Target, Photosystem reaction center subunit H from a Halobacteriales archaeon: MTDILAQNLIEKGVMRNDGKEMGTLENITVDLQTGKLESIVVRPKEDIVQSDFEGYDKNSEGNFLVPVGLVESVTDNIMVKDIKELMS
Starting binder, a nanobody numbered sequentially along its chain: QVQLVESGGGLVQPGGSLRLSCAASRSILSYILVGWYRQAPGKERESVASHINRNLIKYADSVKGRFTISRDNAKNTVYLQMNSLKPEDTAVYYCTTIARSDLEESWGQGTQVTVSS
All structures and binding effects given here are computed, not measured: they are plausible predictions from a structural model and remain untested.

The first variant combines four substitutions in the starting design, which serves as the initial reference: L33F in CDR1, L56R in CDR2, and R100K and L103F in CDR3. It is predicted to impair binding severely, and the reference stands. In the reference, L33 rests against the target's L86, and L56 contacts G55, K84 and M87. R100 forms a salt bridge with D57, touches P67 and shares backbone hydrogen bonds with V68 and G69, while L103 covers G69 and L70. The model cannot place the variant reliably, so there are no new contacts to compare. Putting a positive charge at 56, near the target's K84, may contribute, but the four effects cannot be separated.

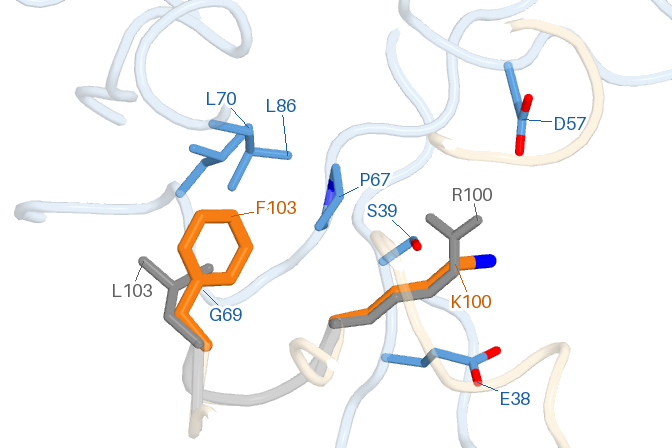
Close-up of R100K and L103F, with the old side chains in gray, the new ones in orange and the target's E38, S39, D57, P67, G69, L70 and L86 in blue. These views use one predicted model apiece and draw its polar contacts as dashes; the text follows the consensus of the predictions, so the two can differ.

The next variant carries R54H, I57W and K58L in CDR2 with D102E in CDR3. Computed binding goes down sharply, and the reference is kept. Three of these residues have only slight contacts beforehand: R54 with D57, I57 with M87, and D102 with K36 and G69. K58 makes a firmer contact with M87, in the target's C-terminal helix. The variant's position on the target is again uncertain. The loss could come from any of the four substitutions, or from several together.

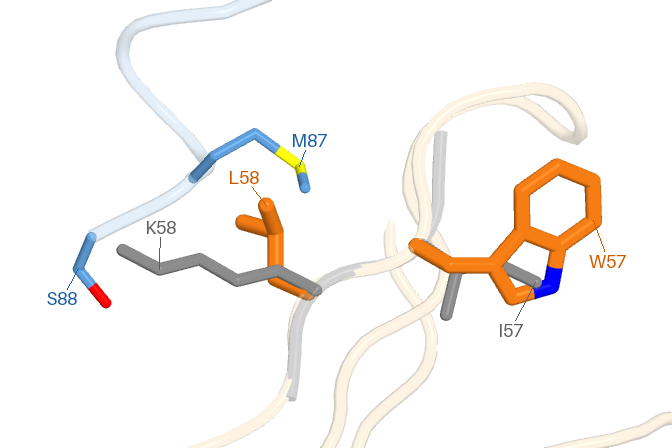
Close-up of K58L and I57W, laid onto the earlier design's pose, with the target's M87 and S88.

K58L is then made alone. The predicted effect is strongly negative, and K58 stays in the reference. The lysine lies along M87, a nonpolar residue that leucine might be expected to suit. Leucine does remove the positive charge, but the known contacts include no partner for that charge, so they do not explain the size of the loss. No dependable pose is available for the variant.

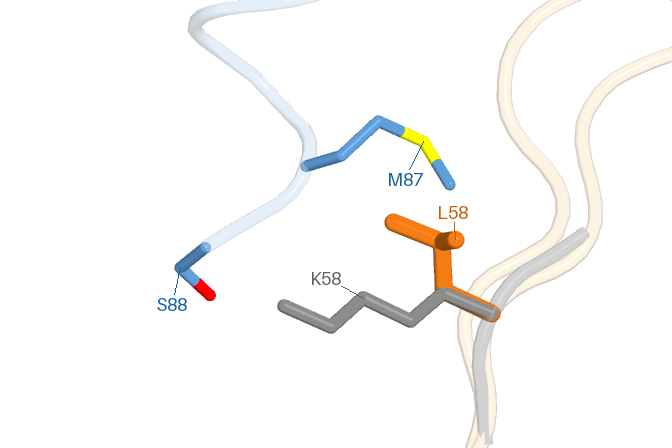
Close-up of K58L, laid onto the earlier design's pose, with the target's M87 and S88.

I32F replaces one nonpolar CDR1 side chain with a larger, aromatic one. Computed binding is essentially unchanged, and the reference keeps I32. Both residues contact the target's P67, I83 and L86. Elsewhere, I52 loses its contact with I83, while the backbone of R54 gains a hydrogen bond to D57. The likeliest reading is that this nonpolar patch accepts either side chain.

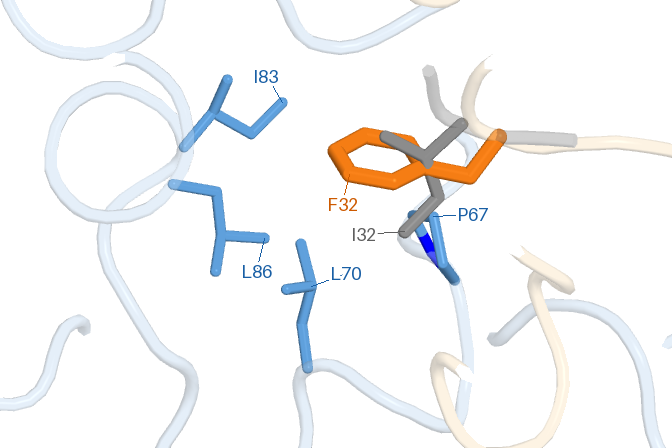
Close-up of I32F, with the target's P67, L70, I83 and L86.

R26Y, also in CDR1, removes a positive charge. It is predicted to leave binding about where it was, and R26 is retained. The arginine forms a salt bridge with the target's D31; the tyrosine has only a slight contact with Q33. Since losing the charge pair costs little in the model, that pair probably contributes little to predicted binding.

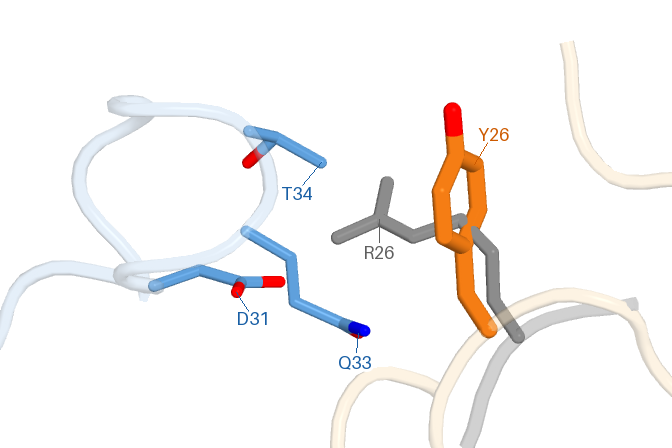
Close-up of R26Y, with the target's D31, Q33 and T34.

K58V returns to the lysine beside M87, this time with a shorter, branched nonpolar side chain. Computed binding drops by a large margin, and the reference does not change. As with leucine, the model finds no trustworthy placement. Two nonpolar replacements now share this result, which suggests that lysine's length or charge matters here, although its one listed contact does not show how.

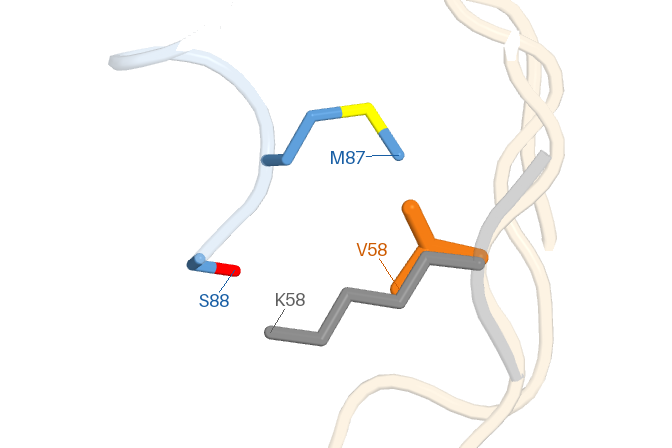
Close-up of K58V, laid onto the earlier design's pose, with the target's M87 and S88.

I32S puts a small polar side chain at the CDR1 position facing P67, I83 and L86. It is predicted to improve binding, and S32 enters the reference. The serine itself keeps only light contact with P67 and L86. Other binder residues gain interactions: S30 hydrogen-bonds to E38, and the side chain of N55 hydrogen-bonds to the backbone of Y56. These new polar contacts may offset the lost nonpolar ones.

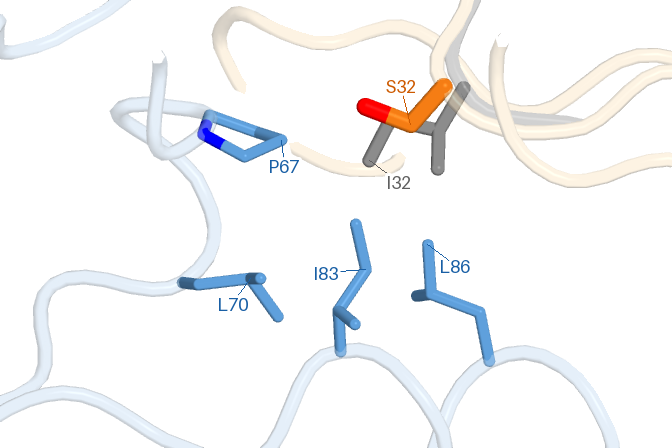
Close-up of I32S, with the target's P67, L70, I83 and L86.

D102Q exchanges a CDR3 acid for a neutral amide. The predicted effect is negative, and D102 remains. The aspartate sits lightly against K36 and G69, whereas the glutamine lies near L37 and V68. S101 and L103 gain contacts with E38 and P67 respectively, but the hydrogen bonds from S30 to E38, from N55 to Y56 and between the backbones of R100 and V68 are lost. Glutamine cannot offer K36 a negative charge, which may be part of the cost.

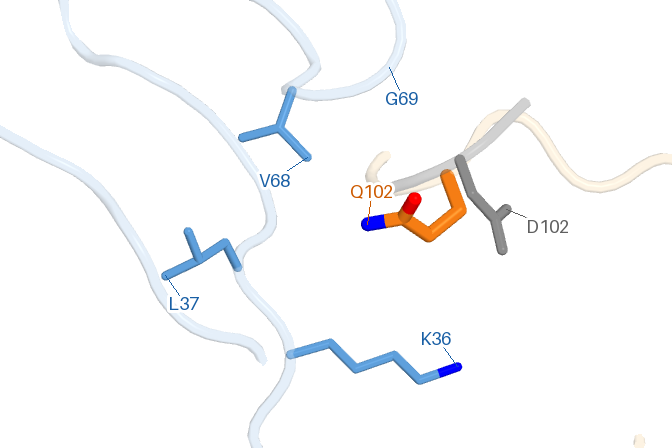
Close-up of D102Q, with the target's K36, L37, V68 and G69.

L103Y enlarges a nonpolar CDR3 side chain and adds a hydroxyl. Computed binding goes down, so the reference keeps leucine. L103 covers G69, L70 and L86; Y103 retains L70 and L86 but not G69. D102 gains a salt bridge with K36, while S101 loses its backbone hydrogen bond with G69 and N55 its contact with G55. The bulkier ring probably fits less well beside G69.

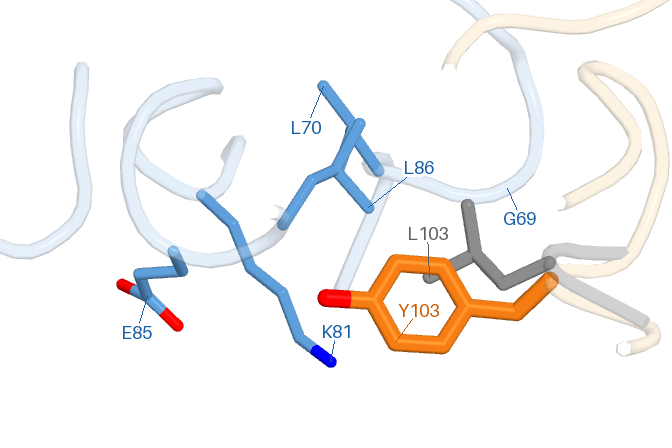
Close-up of L103Y, with the target's G69, L70, K81, E85 and L86.

S101W places a large aromatic side chain on the neighbouring CDR3 residue. It is predicted to impair binding, and S101 is kept. The residue's own contacts survive: both versions touch K36 and share a backbone hydrogen bond with G69. The recorded losses are at N55, which no longer contacts G55 or hydrogen-bonds to the backbone of Y56. Tryptophan's size may disturb the surroundings, but the contacts give no direct explanation.

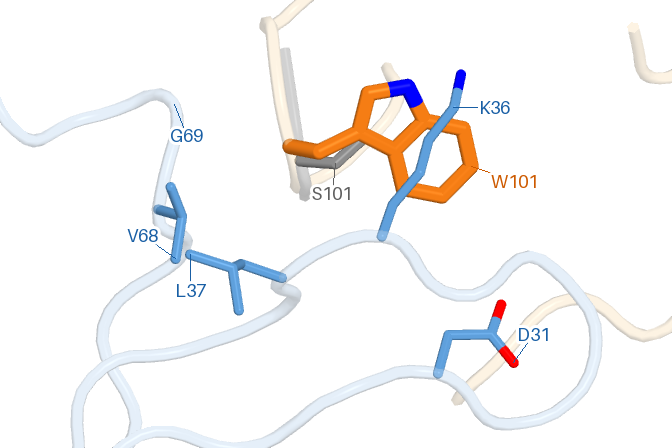
Close-up of S101W, with the target's D31, K36, L37, V68 and G69.

S50V changes a small polar CDR2 residue that contacts M87. Computed binding falls steeply, and the serine stays. Valine is only modestly larger and is nonpolar, like M87 itself, so the known contact does not account for so large an effect. The model gives no reliable pose for the variant.

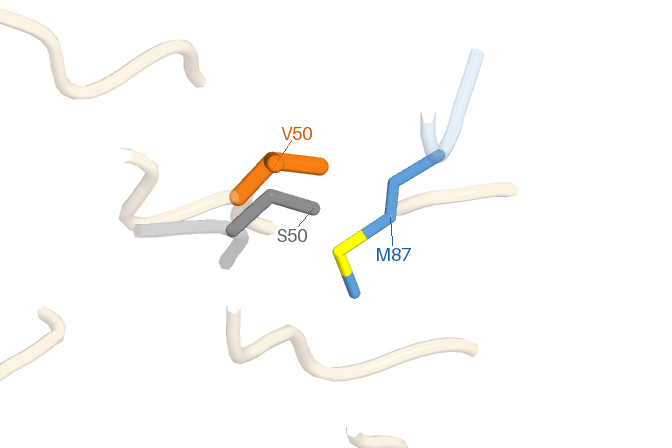
Close-up of S50V, with the target's M87.

A further variant changes four CDR2 residues: S50E, R54N, N55E and K58L. The predicted effect is strongly negative, and none is adopted. In the reference, S50 and K58 contact M87, R54 forms a salt bridge with D57, and N55 touches G55 and hydrogen-bonds to the backbone of Y56. Where the altered loop would sit is unclear. K58L alone was already predicted to be very harmful in the starting design, so the other three cannot be judged from this result.

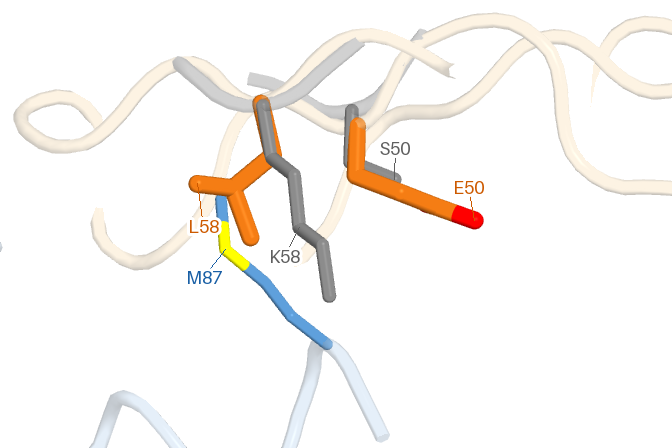
Close-up of K58L and S50E, laid onto the earlier design's pose, with the target's M87.

The next variant joins Y31S and S32I in CDR1 with N53R in CDR2 and R100Y in CDR3. Computed binding goes up, and all four substitutions enter the reference. Position 31 has no steady target contact before or after. I32 again rests on I83 and L86. N53, which hydrogen-bonded to the backbone of G55 and touched D57, becomes an arginine in a salt bridge with D57. Y100 gives up R100's salt bridge with D57 and its backbone bonds with V68 and G69, but still contacts E38 and P67 and hydrogen-bonds to S39. The positive charge facing D57 is thus preserved from another position, though the gain belongs to the set.

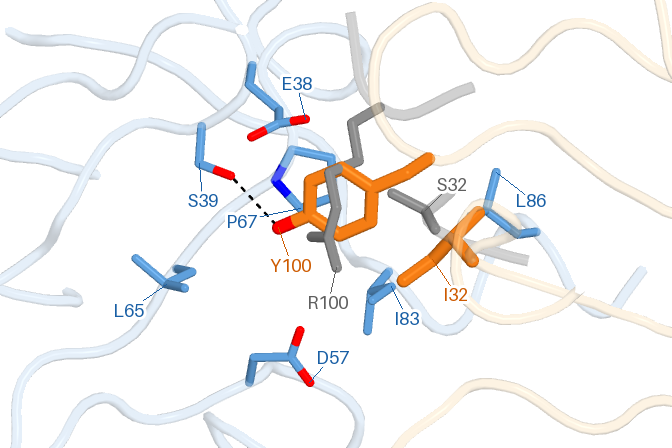
Close-up of R100Y and S32I, with the target's E38, S39, D57, L65, P67, I83 and L86.

R54S shortens a charged CDR2 side chain to a small hydroxyl. It is predicted to improve binding, and S54 joins the reference. R54 contacts G55 and D57 and forms a salt bridge with D57; S54 still touches G55 and hydrogen-bonds to its backbone. With R53 already supplying a positive charge to D57, a second arginine may be unnecessary.

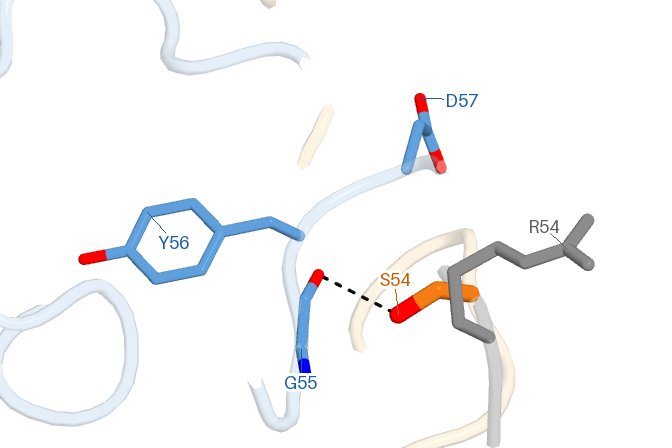
Close-up of R54S, with the target's G55, Y56 and D57.

I52L swaps one nonpolar CDR2 side chain for another of equal size but different branching. The predicted effect is positive, and L52 is carried forward. Both residues contact G55, I83 and M87. Nearby, S54 gains contact with D57 and a hydrogen bond to it from its backbone, while Y100 exchanges its hydrogen bond with S39 for packing against that residue. Leucine's shape may let the loop settle more closely.

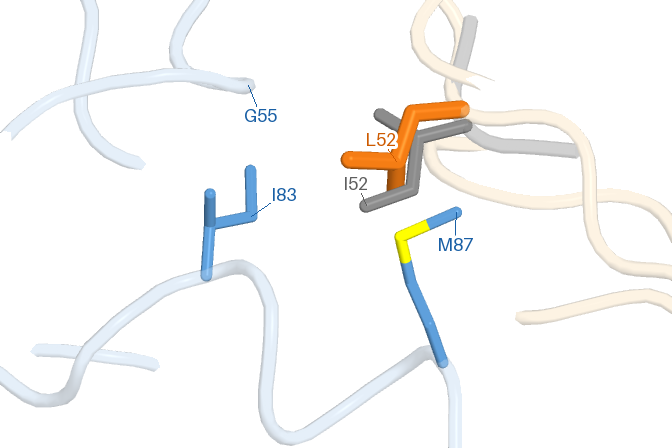
Close-up of I52L, with the target's G55, I83 and M87.

S54G removes the side chain at position 54. Computed binding drops heavily, and the reference retains serine. S54 touches G55 and D57, with a side-chain hydrogen bond to the backbone of G55 and a backbone hydrogen bond to D57. G54 has no steady contact with the target. Glycine lacks the hydroxyl and is more flexible, either of which could explain the loss.

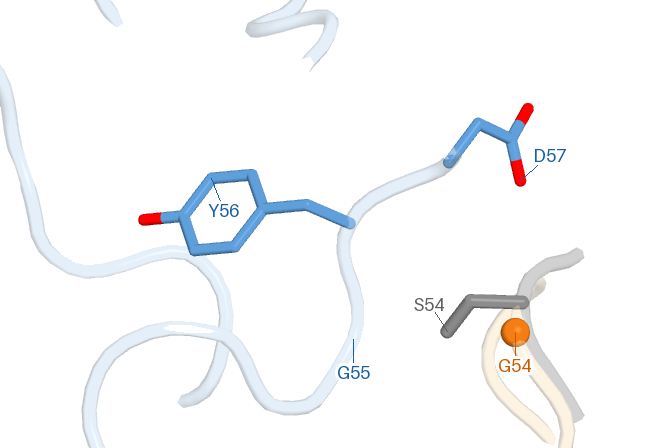
Close-up of S54G, with the target's G55, Y56 and D57.

S54H tests a larger, aromatic side chain at the same place. It is predicted to impair binding, less severely than glycine, and S54 remains. H54 still touches G55 and D57 and hydrogen-bonds to D57, but both of serine's hydrogen bonds disappear. L52 and L56 also lose their contacts with G55. The bulkier ring probably crowds this part of the loop.

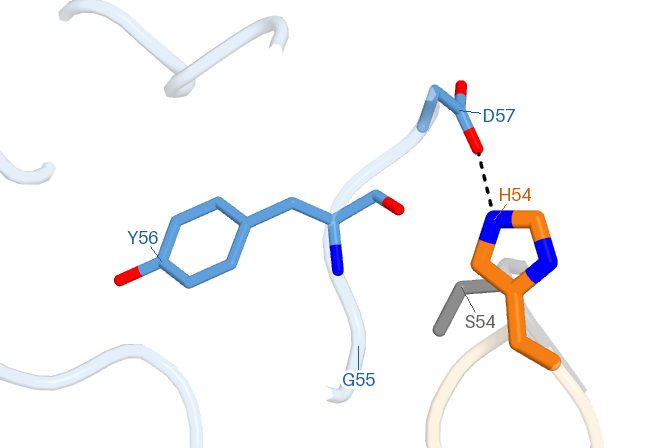
Close-up of S54H, with the target's G55, Y56 and D57.

The best design overall is therefore the reference containing Y31S, I52L, N53R, R54S and R100Y relative to the start, with isoleucine again at position 32. Its computed binding is far better than that of the starting design, and its interface is predicted with confidence.

Best design: QVQLVESGGGLVQPGGSLRLSCAASRSILSSILVGWYRQAPGKERESVASHLRSNLIKYADSVKGRFTISRDNAKNTVYLQMNSLKPEDTAVYYCTTIAYSDLEESWGQGTQVTVSS

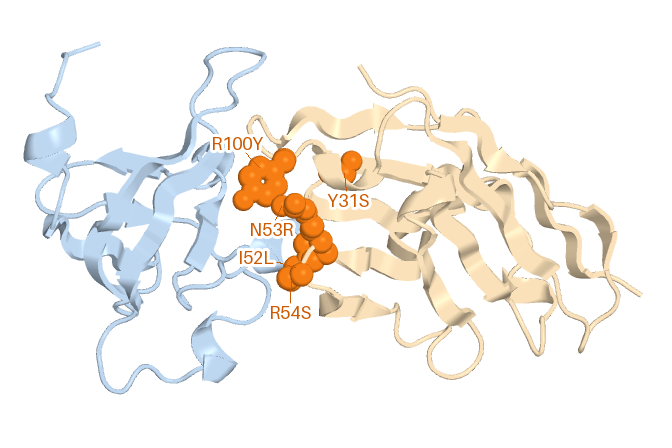
The whole final complex, with the target in pale blue, the binder in pale orange and the side chains that differ from the start as orange spheres.

The predictions favor a binder that presents a nonpolar surface to the target's P67, L70, I83, L86 and M87. In the final design, I32, L33, L52, L56 and L103 provide most of it. Leucine is preferred to isoleucine at 52 and to tyrosine at 103. Position 32 is more tolerant: phenylalanine matches isoleucine, serine does better in the starting design, and isoleucine returns within a successful combination. Positions 33 and 56 were changed only in a failed group, so their individual needs remain open.

Around the acidic D57, the favored arrangement is an arginine at 53 beside a small, hydroxyl-bearing serine at 54. The support for serine is direct, since arginine, glycine and histidine all score lower there; that for R53 comes only from a combination. The same doubt applies to Y100, which contacts E38, S39 and P67.

Near M87, the predictions favor keeping S50 and K58: valine at 50, and leucine or valine at 58, are each very harmful alone, for reasons the contacts leave unclear. In CDR3, a small residue at 101 and an acid at 102 are preferred to tryptophan and glutamine. The salt bridge from R26 to D31 appears dispensable. What to avoid, then, is added bulk at 54, 101 or 103, loss of the side chain at 54, and nonpolar replacements at 50 or 58, even where the neighbouring target residue is itself nonpolar.